# Fitting a helical minibinder to Cse2

A surface that mixes charged and nonpolar groups poses a chemical problem: a binder gains by covering rings and hydrocarbon chains, but pays for each charge it strips of water without supplying a partner. This site on the CRISPR-associated protein Cse2 from Streptomyces was such a surface, with arginines and acidic residues lying among prolines and aromatic side chains.

Target sequence: MTAPDDTRITGEPAETPPQRAESLRSHDLFVTRVIAVCRNAGEQQALRRALGKPVNEVPARTHAVLLKSRQTEDDGPDLPLVPYEAGDKRPFYAVAALIAARPRAQRVDTGTPRDDEEDHSAPAADKGPGANRFRPTGTNLGESLALAVTRRDDAIKEKGAENRLHLMVRQDIEGLHRMLPSVVRLVSGAGVHVDYARLLRDLRAWPTYRDDVVTRWLESYYRTLGAEREKAKAVTDR

Starting 71-residue minibinder: MDDLLAEIRRAVRRQDNPEEARAAAERITAEHRERLERAGDLTPLELHDFDFFMPTFIQFLIAEYRRRRRR

Predicted complex (target, then binder):
């Protein structure tokens, strides 16, 4: 009855990373592995050539890169980047292409912004009442657009960002995929880190749960914009 | 959820081969999923995320199981 290898579990509590890693392992794993693959220039170009394309239109080399079994981590299984059990592969192909299309300096595995750590009085937009470990944390695209608007280098005008957001949330999945390359480029060009693991999850959810996803994007945009403006106002009033 | 993952790890360790280990993990996952859905503890979107996470977790456990048994 007693488990014979209790020692294999005993070190886990002391070494457990933040809850995000456990609850989003599959999405974070994919992004981490895509970034690693992009260190190879040929594979990076194969992924980049999928940008803006549905799965049935990508070059054969794109499929090879994403579907080839590779070691996941030291002592981990060999798995393809795209999980075989994923169902719809397009979100994975799209996110891989979006990452590969960024300059190398922007392809670092930095994860979510640390300024959103859970000790803030204004919790992350996706941490509502009853948060659980399967709800992805991090920064959705609505929040990223709002952060880009508040940048001082004029990368995005507020009206233009709002118009793009409102257009995206009315799209079916095909229309959304057509808009993503330009929006990600715009946000990244403003110096805002895109949370690709959270974007992957939102794209996977879009065909069935669009209303839930779009509500969160809209809430995050306006909440973040308001919070950033209150910070700027406080600095000015001193 | 930590209790579920621990239960699965223990069940996998007790099996004689990787096919039985996978079947045990999948059975426990399905039973827990049914309880979560019935109790209303997770929204449909959260269940969707659960269904995406669990196969990856199981793949890692089965790989670990195989490494232990090769010796």
């Amino acid at each position: 009855m007693t488990a014979p290898d209790d020692t294999r579990i005993t070190g886990e509590p002391a070494e457990t990373p933040p809850q995000r890693a456990e609850s989003l392992r599959s999405h974070d794993l994919f992004v981490t592995r895509v970034i690693a693959v992009c260190r190879n220039a040929g594979e990076q170009q194969a992924l980049r050539r999928a940008l803006g394309k549905p799965v049935n239109e990508v070059p054969a080399r794109t499929h090879a890169v994403l579907l080839k079994s590779r070691q996941t981590e030291d002592d981990g299984p060999d798995l393809p980047l795209v999980p075989y059990e994923a169902g719809d592969k397009r979100p994975f192909y799209a996110v891989a292409a979006l990452i590969a299309a960024r300059p190398r300096a922007q392809r670092v595995d930095t994860g979510t912004p640390r300024d959103d750590e859970e000790d803030h009085s204004a919790p992350a937009a996706d941490k509502g009442p009853g948060a659980n470990r399967f709800r992805p944390t991090g920064t959705n695209l609505g929040e990223s657009l709002a952060l880009a608007v508040t940048r001082r280098d004029d990368a995005i005008k507020e009206k233009g960002a709002e118009n793009r957001l409102h257009l995206m949330v009315r799209q079916d999945i095909e229309g959304l995929h057509r808009m993503l390359p330009s929006v990600v480029r715009l946000v990244s060009g403003a110096g805002v880190h895109v949370d690709y693991a959270r974007l992957l999850r939102d794209l996977r959810a879009w065909p069935t749960y669009r209303d839930d996803v779009v509500t969160r994007w809209l809430e995050s945009y306006y909440r973040t914009l308001g919070a950033e403006r209150e910070k700027a106002k406080a600095v000015t009033d001193r | 959820m930590d209790d579920l993952l621990a239960e699965i790890r223990r069940a996998v360790r007790r099996q004689d081969n990787p096919e039985e280990a996978r079947a045990a993990a999948e059975r426990i996952t399905a039973e827990h999923r049914e309880r979560l859905e019935r109790a209303g503890d997770l929204t449909p979107l959260e269940l969707h995320d659960f269904d995406f996470f669990m196969p990856t977790f199981i793949q890692f456990l089965i790989a670990e199981y195989r490494r232990r048994r090769r010796r």

Every structure and binding outcome here came from a prediction, not a measurement. Each mutant was made from, and compared with, the best design so far, called the incumbent.

## 1. L45D and F52T

In terms of predicted binding, L45D with F52T made the binder far inferior to the starting design. In the binder's third helix, Leu45 had rested against target Arg201, Tyr209 and Asp212, while Phe52 sat among target Ser26, His27, Pro83, Phe92 and Arg204. The mutant could not be placed reliably. Lost nonpolar surface was a likely cause, though neither change was tested alone.

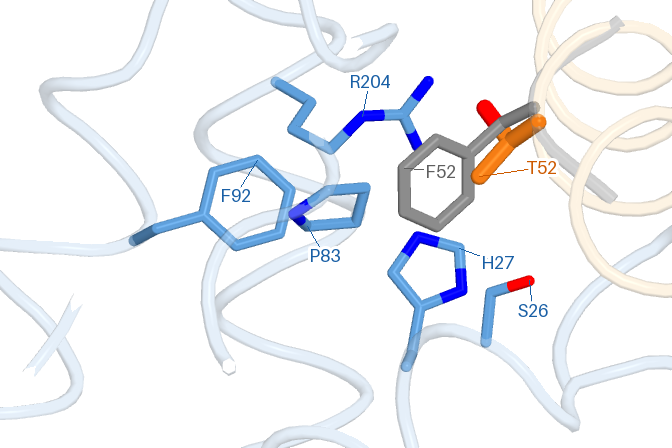
F52T laid onto the earlier pose, with the old side chain gray, the new one orange and target Ser26, His27, Pro83, Phe92 and Arg204 blue. Here and below, any dashes link polar atoms that lie close in one sampled model; the text follows the consensus of the predictions, so the two can differ.

## 2. L45D and F60E

On this prediction, L45D with F60E made binding much weaker. Binder Phe60, farther along helix 3, had touched target Leu29, Thr72, Glu73 and Pro77. No dependable arrangement emerged. Both changes put carboxylates where hydrophobic groups had been, probably making those surfaces costlier to bury.

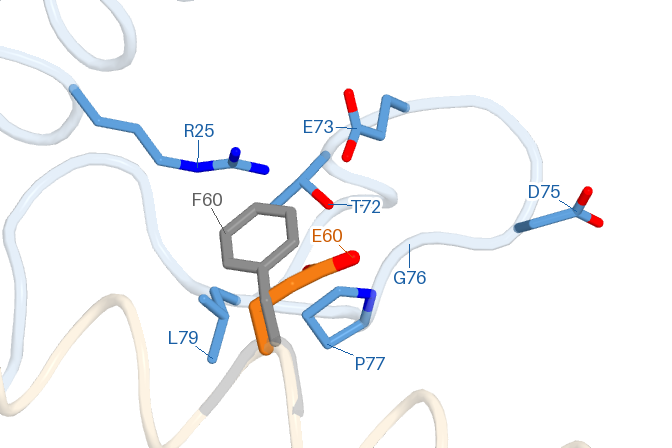
F60E laid onto the earlier pose, near target Thr72, Glu73, Pro77 and Leu79.

## 3. R9L and F50L

Carrying R9L and F50L, the modelled complex appeared far less stable than the incumbent. Binder Arg9 in helix 1 had only grazed target Glu12, whereas Phe50 in helix 3 lay against target Phe134. Leucine may have been a poor substitute in that aromatic pairing, but the mutant's position was too uncertain to tell.

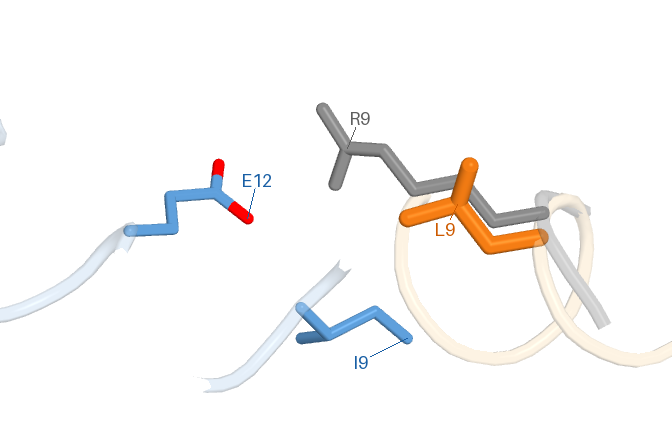
R9L laid onto the earlier pose, beside target Ile9 and Glu12.

## 4. L5I, L42A and F60I

Against the target, the L5I, L42A and F60I form was predicted to perform far worse than the incumbent. Binder Leu5 in helix 1 had brushed target Glu22, and Leu42, in the loop before helix 3, had met target Asn132. The changes kept all three positions nonpolar but altered their shape or size. Without a trustworthy pose, none could be singled out.

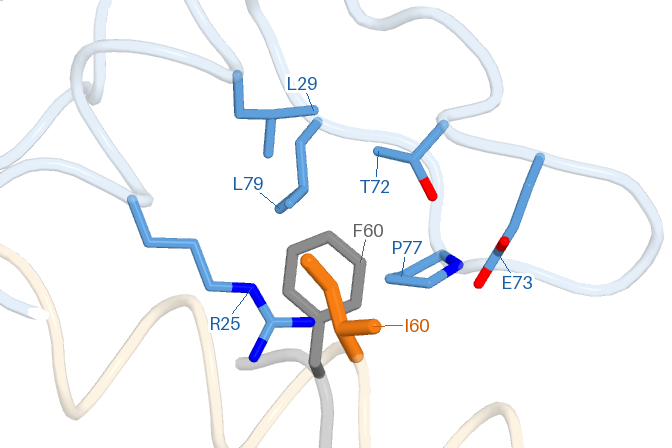
F60I among target Leu29, Thr72, Glu73 and Pro77.

## 5. R13E, L42R and Q59L

Checked in silico, R13E, L42R and Q59L looked like a downgrade. The changes reversed a helix 1 charge at the fringe of target Arg8, added a charge where the binder's loop had met target Asn132, and removed a helix 3 amide beside target Leu79. The mutant's placement was doubtful, leaving the cause unresolved.

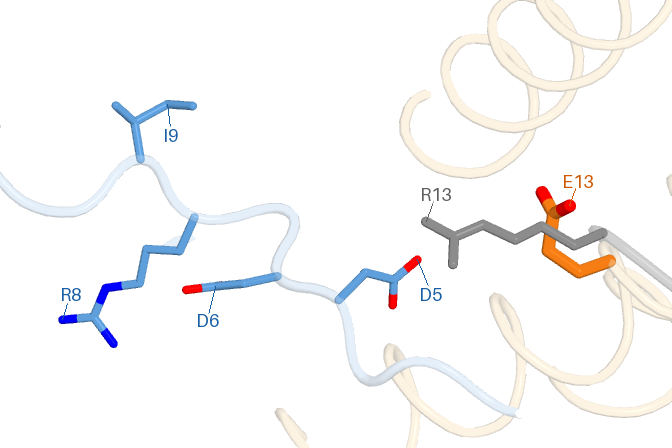
R13E near target Asp5, Asp6, Arg8 and Ile9.

## 6. R13N and Q59F

Following R13N and Q59F, predicted affinity decreased sharply relative to the incumbent. Binder Arg13 had scarcely reached the target, whereas Gln59 had leaned on target Leu79. A rigid ring may have fitted there less easily than a flexible amide, although no reliable structure supported that inference.

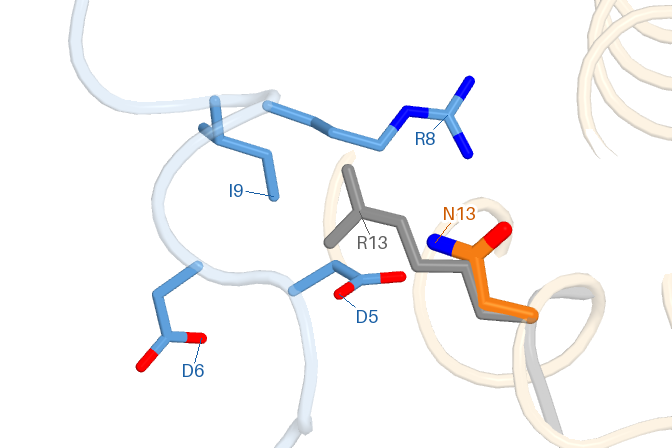
R13N laid onto the earlier pose, near target Asp5, Asp6, Arg8 and Ile9.

## 7. F52Q and A63M

For binding the target, F52Q with A63M gave a design predicted to be far inferior to the incumbent. Glutamine replaced the binder ring that had nestled by target His27 and Phe92, while methionine added bulk where the small Ala63 of helix 3 had faced target Pro77. A cavity, crowding or both could explain why no convincing complex emerged.

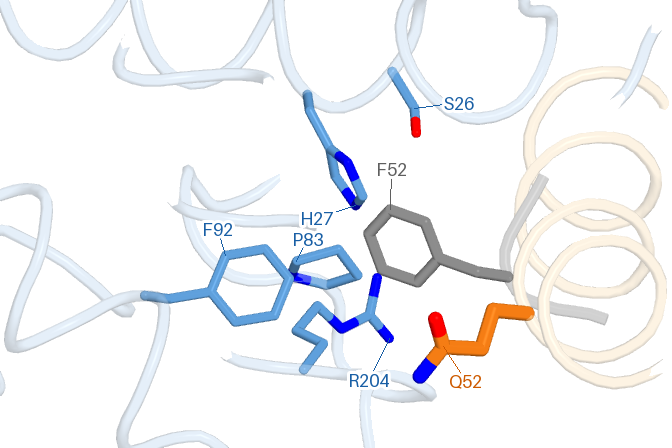
F52Q among target Ser26, His27, Pro83, Phe92 and Arg204.

## 8. P44V, F50V and F52E

By this prediction, P44V, F50V and F52E weakened binding greatly. Binder Pro44, at the start of helix 3, had touched target Tyr209. The other changes removed the rings facing target Phe134 and Phe92, and the pose became uncertain. Any attraction between the new Glu52 and target Arg204 apparently fell short of compensating.

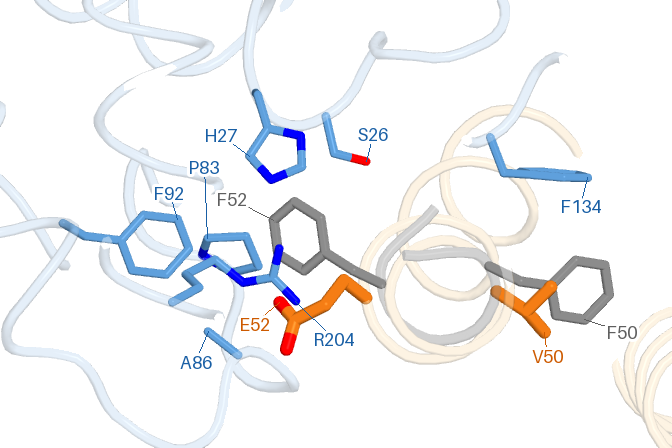
F52E and F50V laid onto the earlier pose, with target His27, Phe92, Phe134 and Arg204.

## 9. R13L, F60Y and R67P

With R13L, F60Y and R67P, the computed complex appeared less stable than the incumbent. Binder Arg67, late in helix 3, had donated a hydrogen bond to the backbone of target Asp75. Proline cannot do this and tends to disrupt helices, which made it a plausible culprit. However, it came with other changes, and the mutant had no well-defined pose.

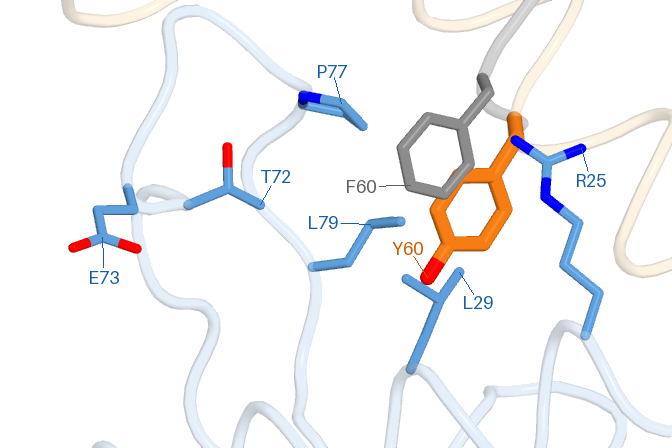
F60Y near target Leu29, Thr72, Glu73 and Pro77.

## 10. L45E, Q59L and F60Y

The L45E, Q59L and F60Y form performed about on a par with the incumbent in the prediction and was not adopted. In a shifted pose, binder Glu45 retained packing against target Arg201 and Tyr209 and formed salt bridges with Arg201 and Arg216, although it approached the target's like-charged Asp212. Binder Leu59 still met target Leu79, and Tyr60 kept target Leu29 and Thr72.

Elsewhere, binder Asp49 gained a salt bridge to target Arg204, while Arg67 lost its hydrogen bond to target Asp75. Gains and losses may have cancelled.

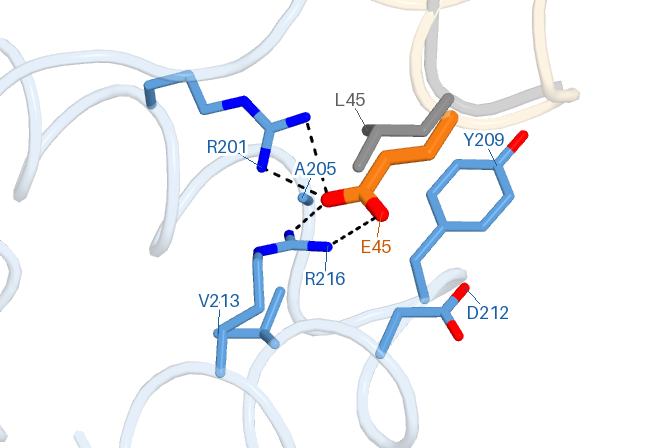
L45E among target Arg201, Tyr209, Asp212 and Arg216.

## 11. E64L and R67K

In silico, E64L with R67K looked like a large upgrade, and this mutant became the incumbent. Binder Glu64 in helix 3 had made no lasting contact, but Leu64 settled against target Gly76 and Pro77. Binder Lys67 hydrogen-bonded to the backbone of target Gly76, where arginine had used that of Asp75. Binder Thr56 and Gln59 also gained packing against target Pro83 and Tyr84, respectively.

This target loop carried Asp75 and Asp78, so exchanging an acid for a hydrocarbon while keeping a positive charge nearby plausibly suited it. The credit belonged to the pair.

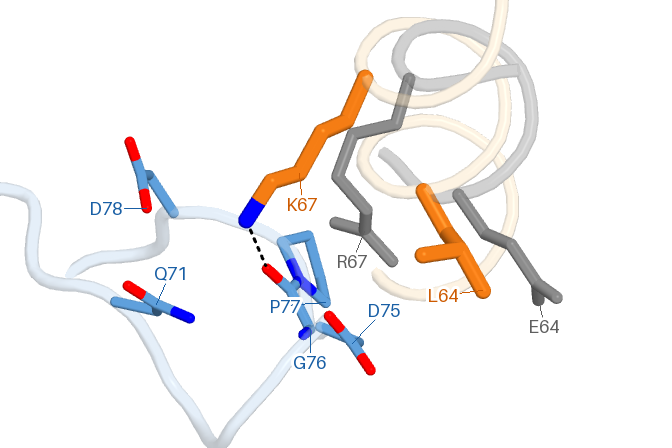
R67K and E64L with target Gln71, Asp75, Gly76, Pro77 and Asp78, the old binder laid onto the new pose.

## 12. L45E, H48Y and A63N

After L45E, H48Y and A63N, computed affinity fell far below that of the new incumbent. In helix 3, binder His48 had rested on target Tyr209, and Ala63 on target Pro77 and Leu79. The mutant found no clear seat. Since Glu45 had been tolerated in mutant 10, suspicion fell on the larger Tyr48 or on polar Asn63 facing a nonpolar patch, without proof against either.

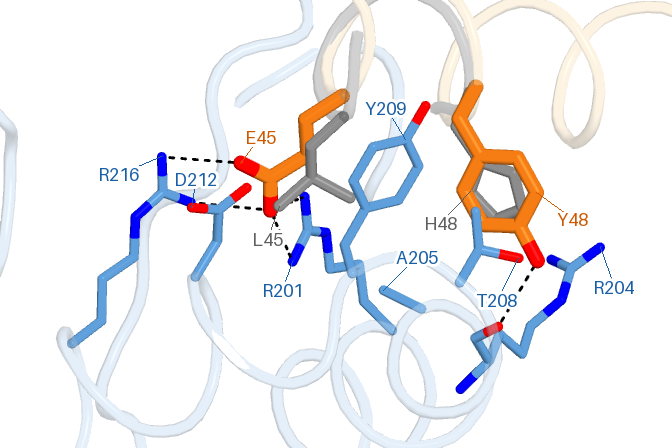
L45E and H48Y near target Arg201, Arg204, Tyr209 and Asp212.

## 13. H48F, P55M and F60I

In predicted binding, H48F, P55M and F60I made the binder superior to the incumbent, and all three helix 3 changes were carried forward. Binder Phe48 reached target Arg204 and Ala205 as well as Tyr209. Met55 kept proline's contact with target Glu85 and may have favored a more regular helix. As the pose shifted, binder position 60 left target Thr72, Pro77 and Leu79 for Ala21, Glu22 and Leu29, and binder Arg9 gained a salt bridge with target Glu22.

F60I had also appeared in the much poorer mutant 4, so its value could not be judged apart from its companions.

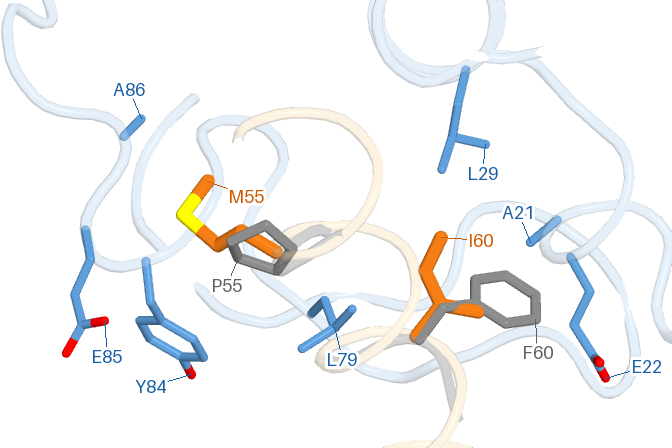
F60I and P55M with target Ala21, Glu22, Leu29 and Glu85, the old binder laid onto the new pose.

## 14. P44V, F52I and M55V

As modelled, P44V, F52I and M55V made binding much weaker. The pose moved, and binder Ile52 touched only target Arg204, giving up Ser26, His27, Pro83 and Phe92. Binder Val44 stayed against target Tyr209 but lost a backbone hydrogen bond to it, while Val55 still met target Glu85. The contacts suggested that position 52 needed the breadth of a ring as well as hydrophobicity, though the valines, being poor helix formers, may have contributed.

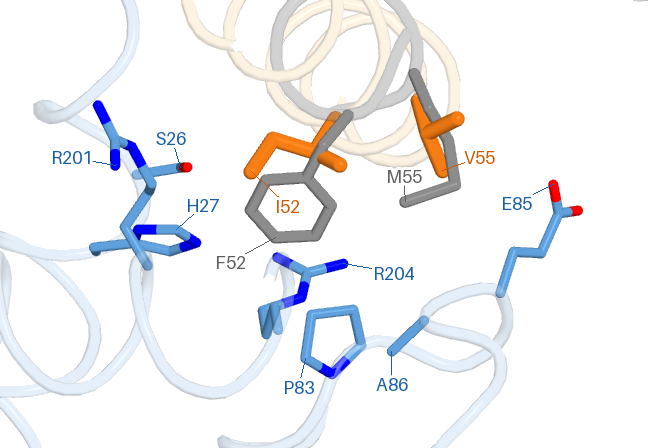
F52I and M55V with target Ser26, His27, Pro83, Glu85 and Arg204.

## 15. T29A and Q59E

Carrying T29A and Q59E, the predicted complex appeared less stable than the incumbent. Binder position 29, in helix 2, made no persistent contact before or after. Binder Gln59 had packed against target Tyr84 and hydrogen-bonded to its backbone. Glutamate, lacking the amide donor, lost both interactions and lay beside target Glu85 in a shifted pose, where repulsion probably added to the cost.

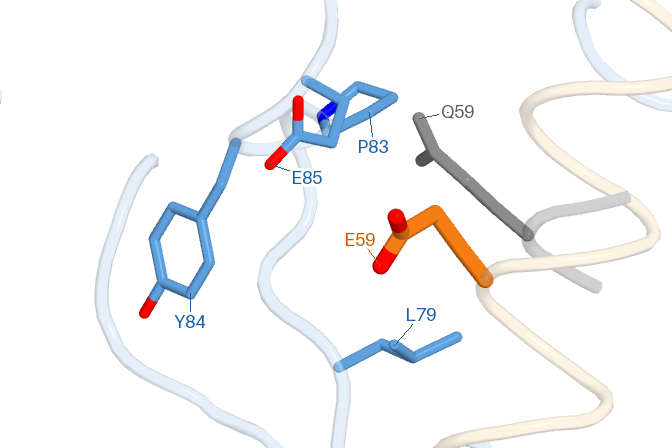
Q59E beside target Leu79, Pro83, Tyr84 and Glu85.

## 16. R14S, L45D and E46D

Against the target, the R14S, L45D and E46D form was computed to perform far worse than the incumbent. Binder position 14 in helix 1 stayed out of steady contact. In helix 3, Asp46 preserved glutamate's salt bridge to target Arg135 and added a hydrogen bond to target Asn132.

Binder Asp45 paired with target Arg201 and Arg216, but it sat near target Asp212 and lost leucine's packing as the pose shifted. Unlike the longer glutamate of mutant 10, it did not rest on target Tyr209, suggesting that salt bridges alone were insufficient here.

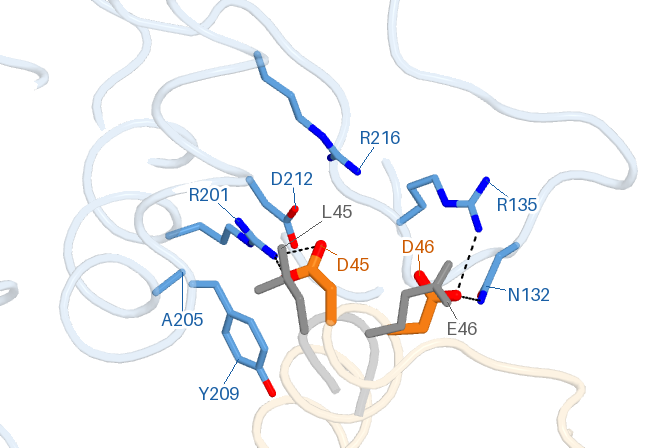
L45D and E46D with target Asn132, Arg135, Arg201, Tyr209, Asp212 and Arg216.

## 17. D2E, R14E and L42Y

Checked computationally, D2E, R14E and L42Y looked like a downgrade. Binder Asp2 in helix 1 had touched target Gly130, whereas Glu2 only skimmed target Arg133. Binder Glu14 found no steady partner, and Tyr42 retained leucine's contact with target Phe134. These local differences explained little, but the binder also shifted, separating its Arg9 from target Glu22 and its Phe53 from target Arg133.

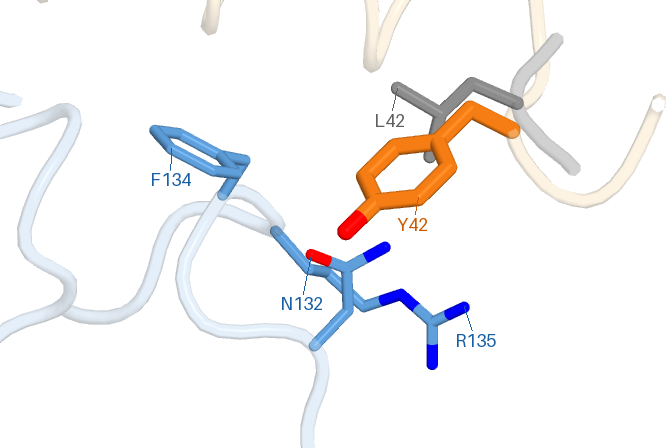
L42Y beside target Asn132, Phe134 and Arg135.

## The resulting design

The best design was mutant 13, which carried H48F, P55M, F60I, E64L and R67K and was predicted to bind far better than the start, with a confidently modelled interface.

Final sequence: MDDLLAEIRRAVRRQDNPEEARAAAERITAEHRERLERAGDLTPLELFDFDFFMMTFIQILIALYRKRRRR

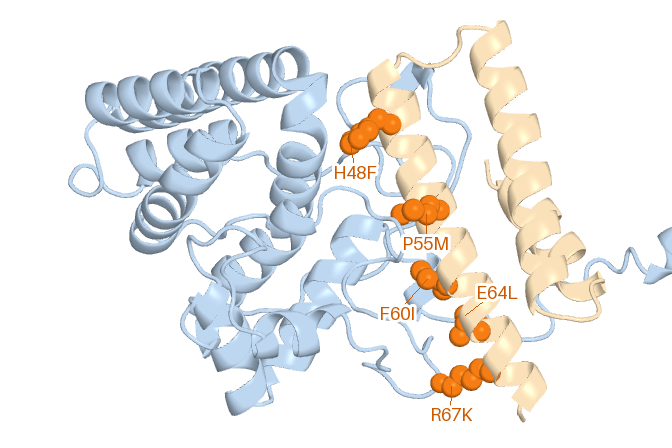
The whole final complex, with the target pale blue, the binder pale orange and side chains that differ from the start as orange spheres.

## What this target wants from a binder

The predictions favored a largely nonpolar face along binder helix 3. At its center, Phe52 lay among target Ser26, His27, Pro83, Phe92 and Arg204, while Phe50 and Phe53 covered target Phe134. Every mutant that replaced Phe50 or Phe52 fared far worse, although always with other changes. At one end, binder Pro44, Leu45 and Phe48 gathered around target Tyr209. At the other, a small Ala63 and an aliphatic Leu64 met target Pro77, and Ile60 reached target Leu29. Binder Met55, against target Glu85, belonged to the favored combination too.

Polar groups were favored where they had partners: acids at binder positions 46 and 49 for target Arg135 and Arg201, Arg9 for target Glu22, a neutral amide at 59 for the backbone of target Tyr84, and lysine at 67 for target Gln71 and the Gly76 backbone.

Because changes were always combined, the cautions remained inferences. The predictions argued against shrinking the binder's central rings, putting aspartate at 45, placing acids at 59, 60 or 64, enlarging Ala63, or introducing proline at 67.